Engineer: The target is a DUF433 domain-containing protein from the Terrabacteria group. Its site spans helices and neighboring loops. The binder is an antibody Fv.

Target sequence: MIARQPGIRRGRPILAGTSVSVNRIVRWHKQGIAPEEIGRRIGHVSIAQIYAALTYYHANREAVEADMAGEDEEADRLEQEWYEAERGQR

Starting design: VH: QVQLVQSGAEVKKPGASVKVSCKAFGYTFTDYFIHWVRQAPGQGLEWVGWINSEVGQTNYAQKFQGRVTMTRDTSISTAYMELSRLRSDDTAVYYCARFNEIDEALDIWGQGTMVTVSS VL: DIQMTQSPSSVSASVGDRVTIACRASESVYNFLNWYQQRPGKAPQLLIYAASRLRSGVPSRFSGSGSGTDFTLTINSLQPEDFATYYCQQSYYWSSTFGGGTKLEIK

Analyst: All structures and outcomes here are predicted, not measured. H: and L: mark the binder's heavy and light chains, each numbered sequentially, and unprefixed residues are the target's. The template is the best design so far.

Engineer: What does H:E101D/L:Y92G do to the strength of the complex?

Analyst: It greatly weakens the predicted complex. In CDR-H3, H:Glu101 forms salt bridges with Arg9 and Arg24. In CDR-L3, L:Tyr92 packs against and hydrogen-bonds to Glu37 and Arg41. Aspartate may fall short, and glycine has no ring to pack, but the variant cannot be placed reliably.

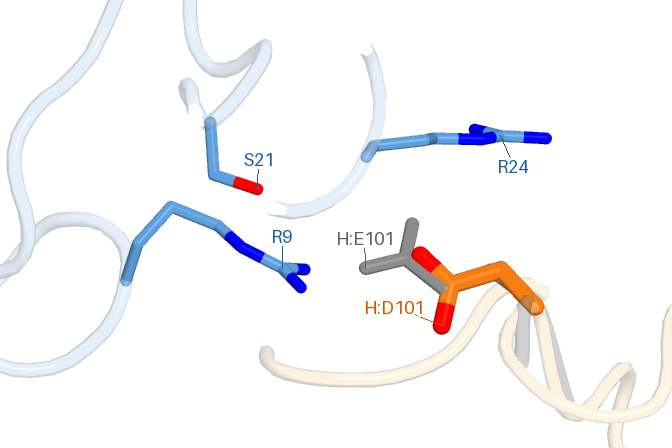
H:E101D is overlaid on the template's pose near Arg9 and Arg24, with the old side chain gray, the new orange and target residues blue. In every panel, a dashed line is a polar contact in that particular model; the text follows the consensus of the predictions, so the two can differ.

Engineer: I'm curious whether H:I102W/L:Y92H leaves the target bound more firmly.

Analyst: No, less firmly, by prediction. H:Ile102 in CDR-H3 rests against Arg27, Glu71 and Asp72. Tryptophan might crowd them, and histidine might replace L:Tyr92 poorly, though the new pose is uncertain.

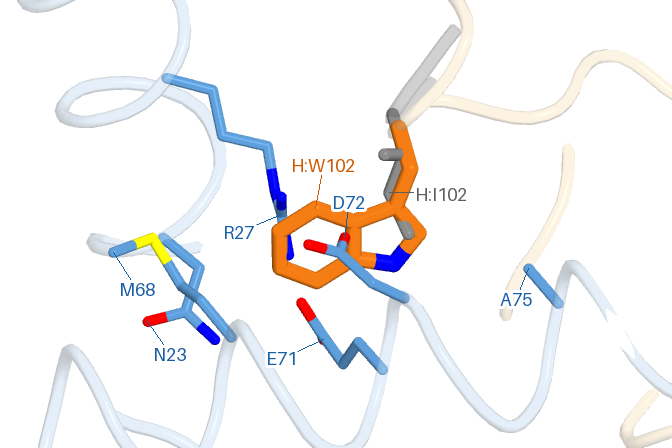
H:I102W is overlaid on the template's pose near Arg27, Glu71 and Asp72.

Engineer: Would L:F32E/L:S91Q outcompete the template for the target?

Analyst: No, it is expected to lose badly. L:Phe32 in CDR-L1 contacts Trp28, Gln31, Ile33 and Arg41, while the backbone of L:Ser91 hydrogen-bonds to Arg41. No dependable pose emerges, but a carboxylate probably suits that partly nonpolar patch poorly.

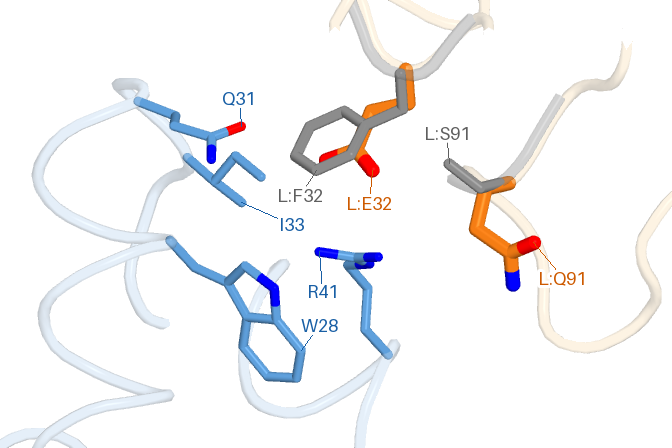
L:F32E/L:S91Q is overlaid on the template's pose near Trp28, Gln31, Ile33 and Arg41.

Engineer: True or false: L:F32G/L:R55Q strengthens binding.

Analyst: False; predicted binding gets much weaker. L:Arg55 in CDR-L2 pairs with Glu79 and lies against Trp82 and Tyr83. The new contacts are unclear, but losing both its charge and the L:Phe32 ring plausibly loosens two separate patches.

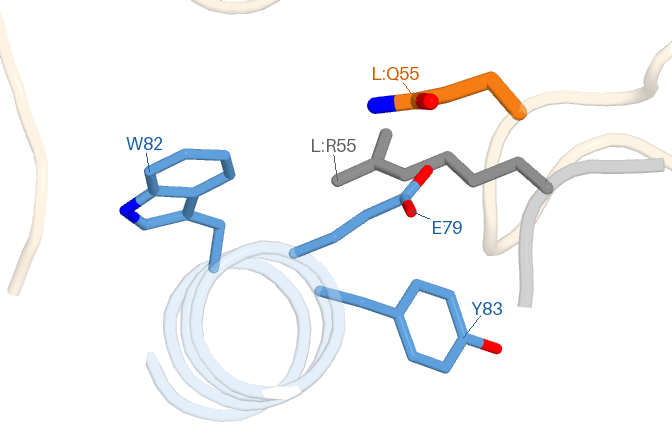
L:R55Q appears with Glu79, Trp82 and Tyr83.

Engineer: Does H:Q57E/H:E101L give better affinity than the template has?

Analyst: No, far poorer predicted affinity. H:Gln57 in CDR-H2 has no lasting target contact, whereas leucine cannot keep the salt bridges of H:Glu101. That is the likelier cause, without a trustworthy pose to confirm it.

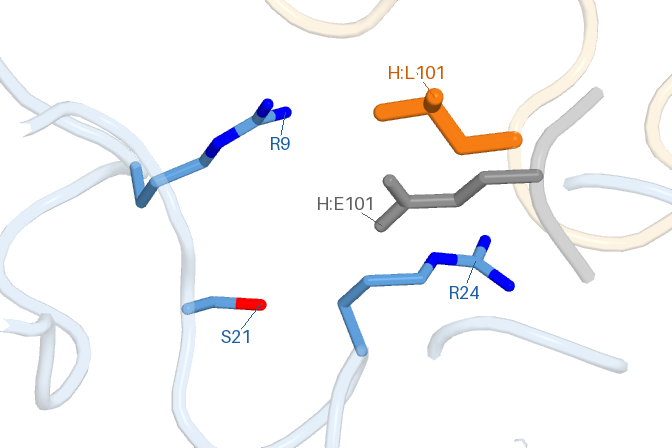
H:E101L appears with Arg9, Ser21 and Arg24.

Engineer: What does H:D31E/L:Y92G do to the complex?

Analyst: It is predicted to weaken it. H:Asp31 in CDR-H1 pairs with Arg10, and its backbone hydrogen-bonds to Arg9. Glutamate keeps the charge with extra length, while glycine again removes the L:Tyr92 ring. The pose is unresolved, and either could matter.

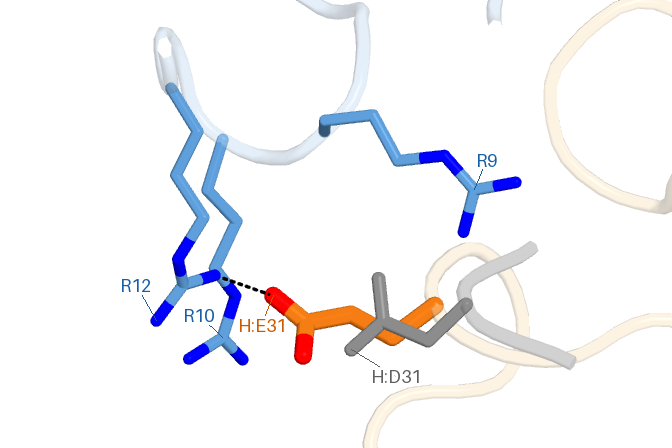
H:D31E appears with Arg9, Arg10 and Arg12.

Engineer: Does H:D103L/L:Y93F leave the target bound more firmly?

Analyst: Yes, far more firmly as modelled, and it becomes the template. H:Asp103 in CDR-H3 sits near the like-charged Glu79, so leucine may relieve repulsion, even without a steady contact. L:Tyr93 in CDR-L3 has no stable partner, and phenylalanine only grazes Arg41. Neither mutation can be credited alone.

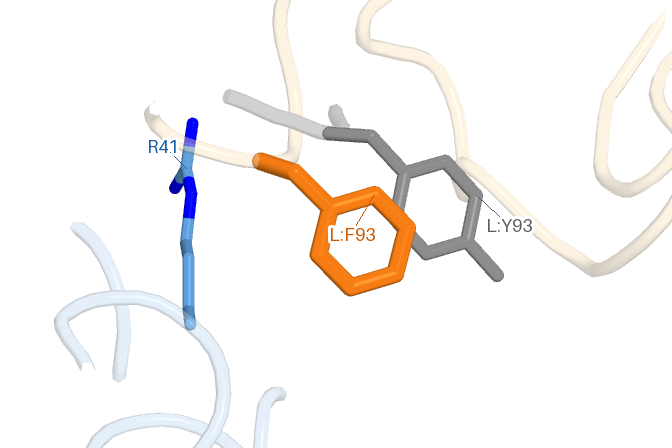
L:Y93F appears with Arg41.

Engineer: Would H:I102Y/H:E104D outcompete this template?

Analyst: Yes, it is predicted to, and both mutations carry forward. H:Tyr102 keeps isoleucine's packing with Arg27 and Ala75, and adds packing and a hydrogen bond with Glu71. The shorter H:Asp104 retains the Arg24 salt bridge but gives up Arg41 and Trp28. The contacts leave open which change helps.

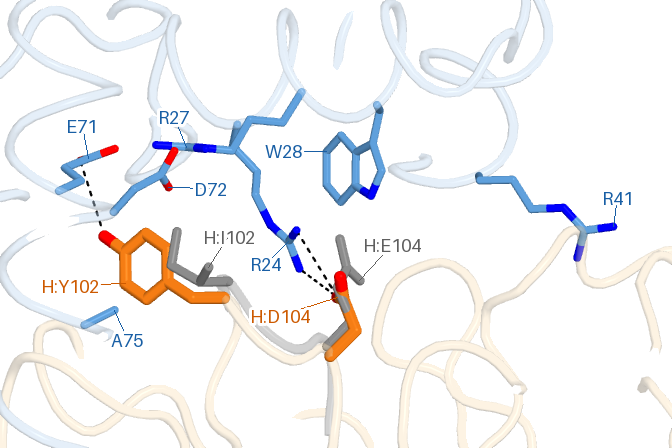
H:I102Y/H:E104D appears with Arg24, Arg27, Trp28, Arg41, Glu71 and Ala75.

Engineer: Does L:N31W/L:F93M give better affinity?

Analyst: No, poorer computed affinity. In the current template, L:Phe93 nestles among Trp28, Ile33, Ile38, Arg41 and Ile42; methionine meets Arg40 instead. L:Trp31 in CDR-L1 rests on Gln31 and Ile33, where asparagine only brushes Gln31, but apparently cannot offset the vacated pocket.

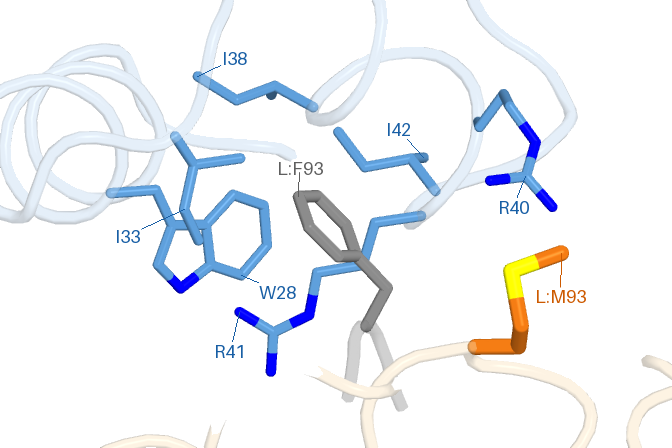
L:F93M appears with Trp28, Ile33, Ile38, Arg40, Arg41 and Ile42.

Engineer: True or false: H:Y102I/L:F93Y strengthens binding.

Analyst: False; modelled binding gets much weaker. Isoleucine loses Glu71, L:Tyr93 leaves the pocket and merely skims Arg41, and H:Glu101 loses its Arg24 salt bridge. Tyrosine's hydroxyl may be costly to bury among nonpolar side chains.

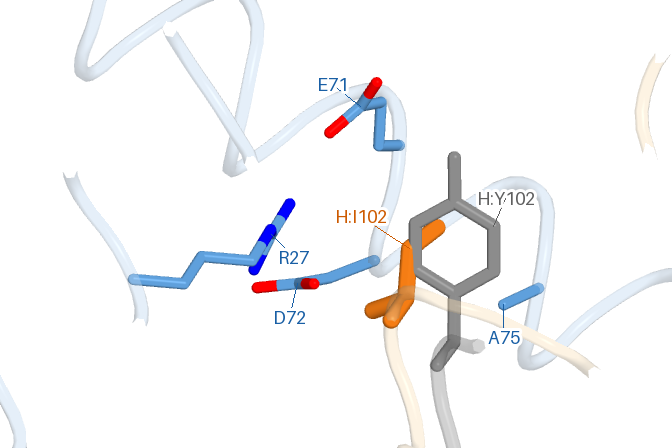
H:Y102I appears with Arg27, Glu71, Asp72 and Ala75.

Engineer: What does H:N100F/H:Y102I do to the strength of the complex?

Analyst: It strengthens the predicted complex and becomes the template. In CDR-H3, H:Phe100 reaches Ala75, where asparagine has no steady contact. H:Ile102 packs against Glu71 and Ala75, without tyrosine's hydrogen bond or Arg27 contact. Elsewhere, L:Trp94 gains Val20 and Arg24. Added nonpolar packing may explain the gain, and isoleucine's presence here points to L:F93Y as the previous variant's likelier problem.

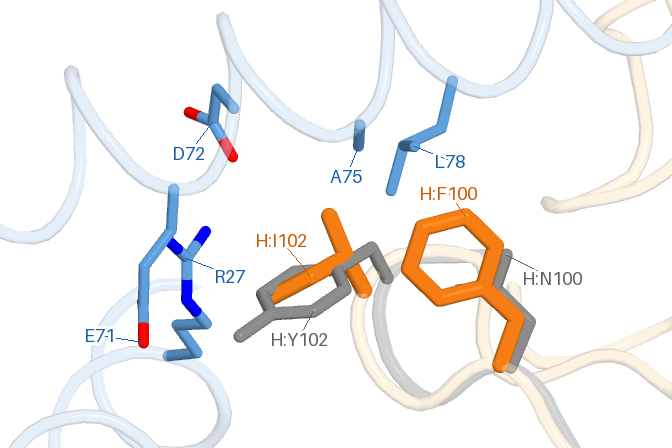
H:N100F/H:Y102I appears with Arg27, Glu71, Ala75 and Leu78.

Engineer: I'm curious whether L:S56T/L:Y92H holds the target more firmly.

Analyst: No, far less firmly, by prediction. L:Thr56 in CDR-L2 touches Tyr83 as serine does. L:His92 keeps tyrosine's Glu37 and Arg41 contacts and adds hydrogen bonding to Arg41. These local contacts do not explain the drop, though elsewhere L:Glu27 trades Arg41 for Arg40, L:Phe93 loses Ile33 and H:Ile102 loses Glu71.

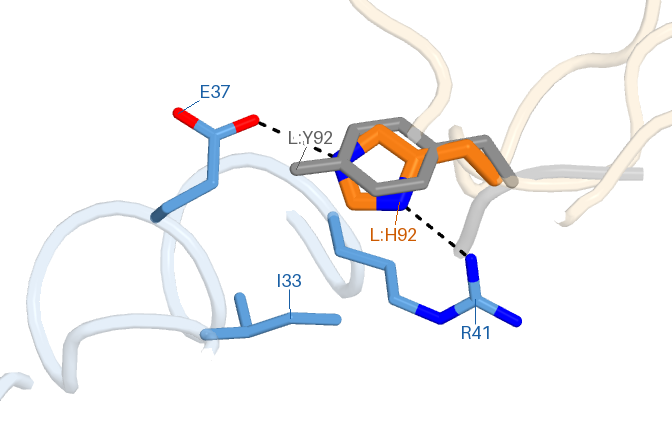
L:Y92H appears with Ile33, Glu37 and Arg41.

Engineer: Would H:D104E/L:S56R outcompete the template?

Analyst: Plausibly not; they are predicted to be evenly matched, so the template stays. Either acid at H:104 pairs with Arg24. L:Arg56 keeps Tyr83 and adds Glu79 packing and a Gln80 hydrogen bond, while L:Trp94 loses Val20. Extra contacts need not bring a net benefit.

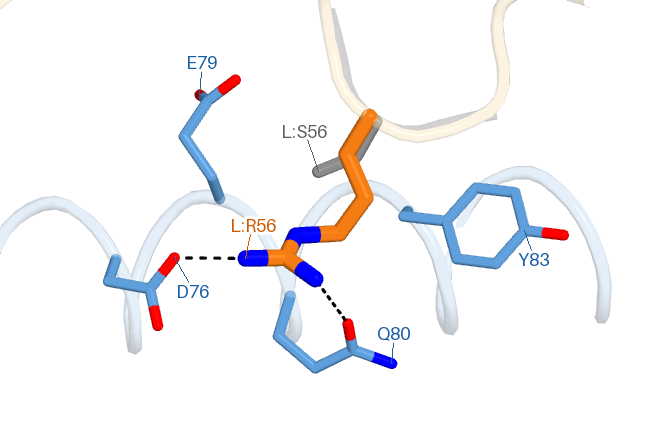
L:S56R appears with Glu79, Gln80 and Tyr83.

Engineer: True or false: H:E101Q/L:W94Y strengthens binding.

Analyst: False; computed binding gets far weaker. Neutral H:Gln101 replaces the Arg9 and Arg24 salt bridges with hydrogen bonds. In CDR-L3, L:Trp94 covers Val20, Arg24 and Trp28, but tyrosine shifts to Ile42 and His44, and L:Phe93 loses Trp28 and Ile33. Lost charge and displaced packing may both contribute.

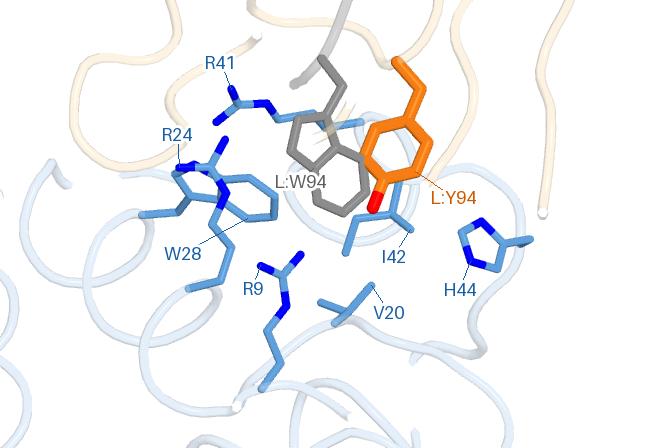
L:W94Y appears with Val20, Arg24, Trp28, Ile42 and His44.

Engineer: Does H:Y32Q/L:F93Q give better affinity?

Analyst: No, much poorer predicted affinity. H:Tyr32 in CDR-H1 only brushes Leu78, whereas L:Phe93 fills the pocket. Neither glutamine holds a contact, and L:Trp94 slips off Arg24 and Trp28. A polar residue at L:93 seems the larger liability.

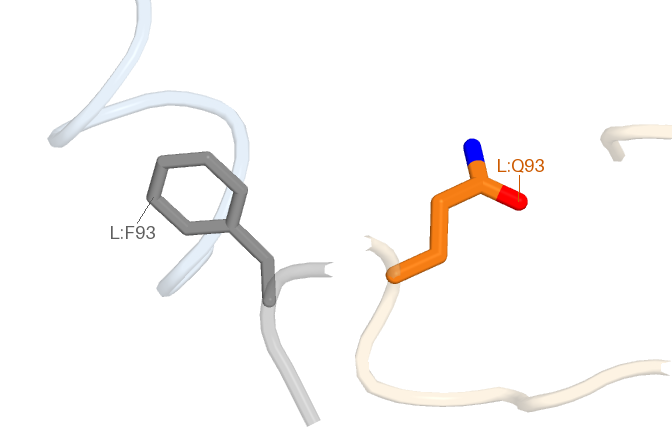
L:F93Q is shown with the template overlaid on the new pose and no target residue close enough to draw.

Engineer: What does L:F93Y/L:W94R do to the complex?

Analyst: It sharply weakens the modelled complex. L:Tyr93 loses the pocket, and L:Arg94 lies against Ile42 and Gly43, away from tryptophan's patch. A positive charge may be unwelcome beside Arg24.

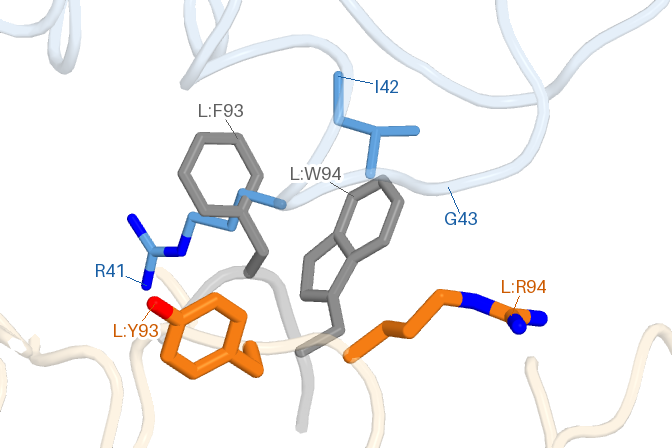
L:F93Y/L:W94R is shown near Arg41, Ile42 and Gly43, with the template overlaid on the new pose.

Engineer: Does L:F93Y/L:W94Q leave the target bound more firmly?

Analyst: No, far less firmly in the prediction. L:Tyr93 packs against and hydrogen-bonds to Arg40, and L:Gln94 bonds to the Ile42 backbone. These polar contacts apparently cannot replace the aromatic packing around Trp28.

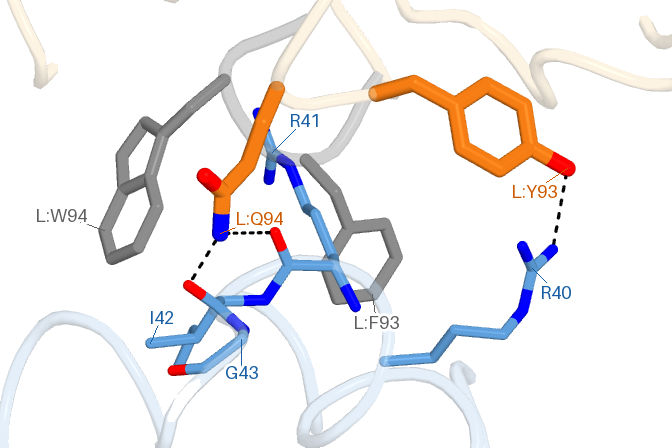
L:F93Y/L:W94Q is shown near Arg40, Arg41 and Ile42, with the template overlaid on the new pose.

Engineer: Which design ranks best overall?

Analyst: The one carrying H:N100F/H:D103L/H:E104D/L:Y93F, with H:Ile102 as at the start. It is predicted to bind far better than the starting design, and its interface is modelled with confidence.

Final design: VH: QVQLVQSGAEVKKPGASVKVSCKAFGYTFTDYFIHWVRQAPGQGLEWVGWINSEVGQTNYAQKFQGRVTMTRDTSISTAYMELSRLRSDDTAVYYCARFFEILDALDIWGQGTMVTVSS VL: DIQMTQSPSSVSASVGDRVTIACRASESVYNFLNWYQQRPGKAPQLLIYAASRLRSGVPSRFSGSGSGTDFTLTINSLQPEDFATYYCQQSYFWSSTFGGGTKLEIK

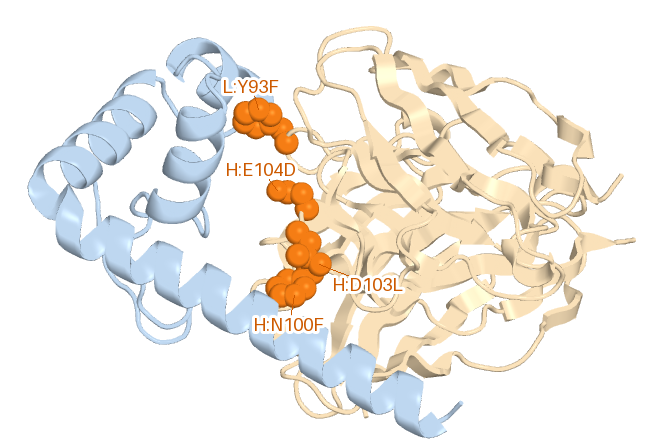
The whole final complex shows the target pale blue, the binder pale orange and side chains that differ from the start as orange spheres.

Engineer: So what does this target want from a binder?

Analyst: The predictions favor an aromatic CDR-L3: L:Phe93 among Trp28, Ile33, Ile38 and Arg41, L:Trp94 over Val20, Arg24 and Trp28, and L:Tyr92 at Glu37 and Arg41, with L:Phe32 of CDR-L1 alongside. They favor acids facing the arginines: H:Glu101 for Arg9 and Arg24, H:Asp31 for Arg10, and apparently either acid at H:104. Along the helix bearing Ala75 and Glu79, they prefer nonpolar H:Phe100, H:Ile102 and H:Leu103, with L:Arg55 supplying a countercharge to Glu79.

They disfavor shortening or neutralizing H:Glu101, replacing those light-chain aromatics, even with tyrosine at L:93, and probably placing an acid at H:103. Because the mutations come in pairs, each single-position preference remains an inference.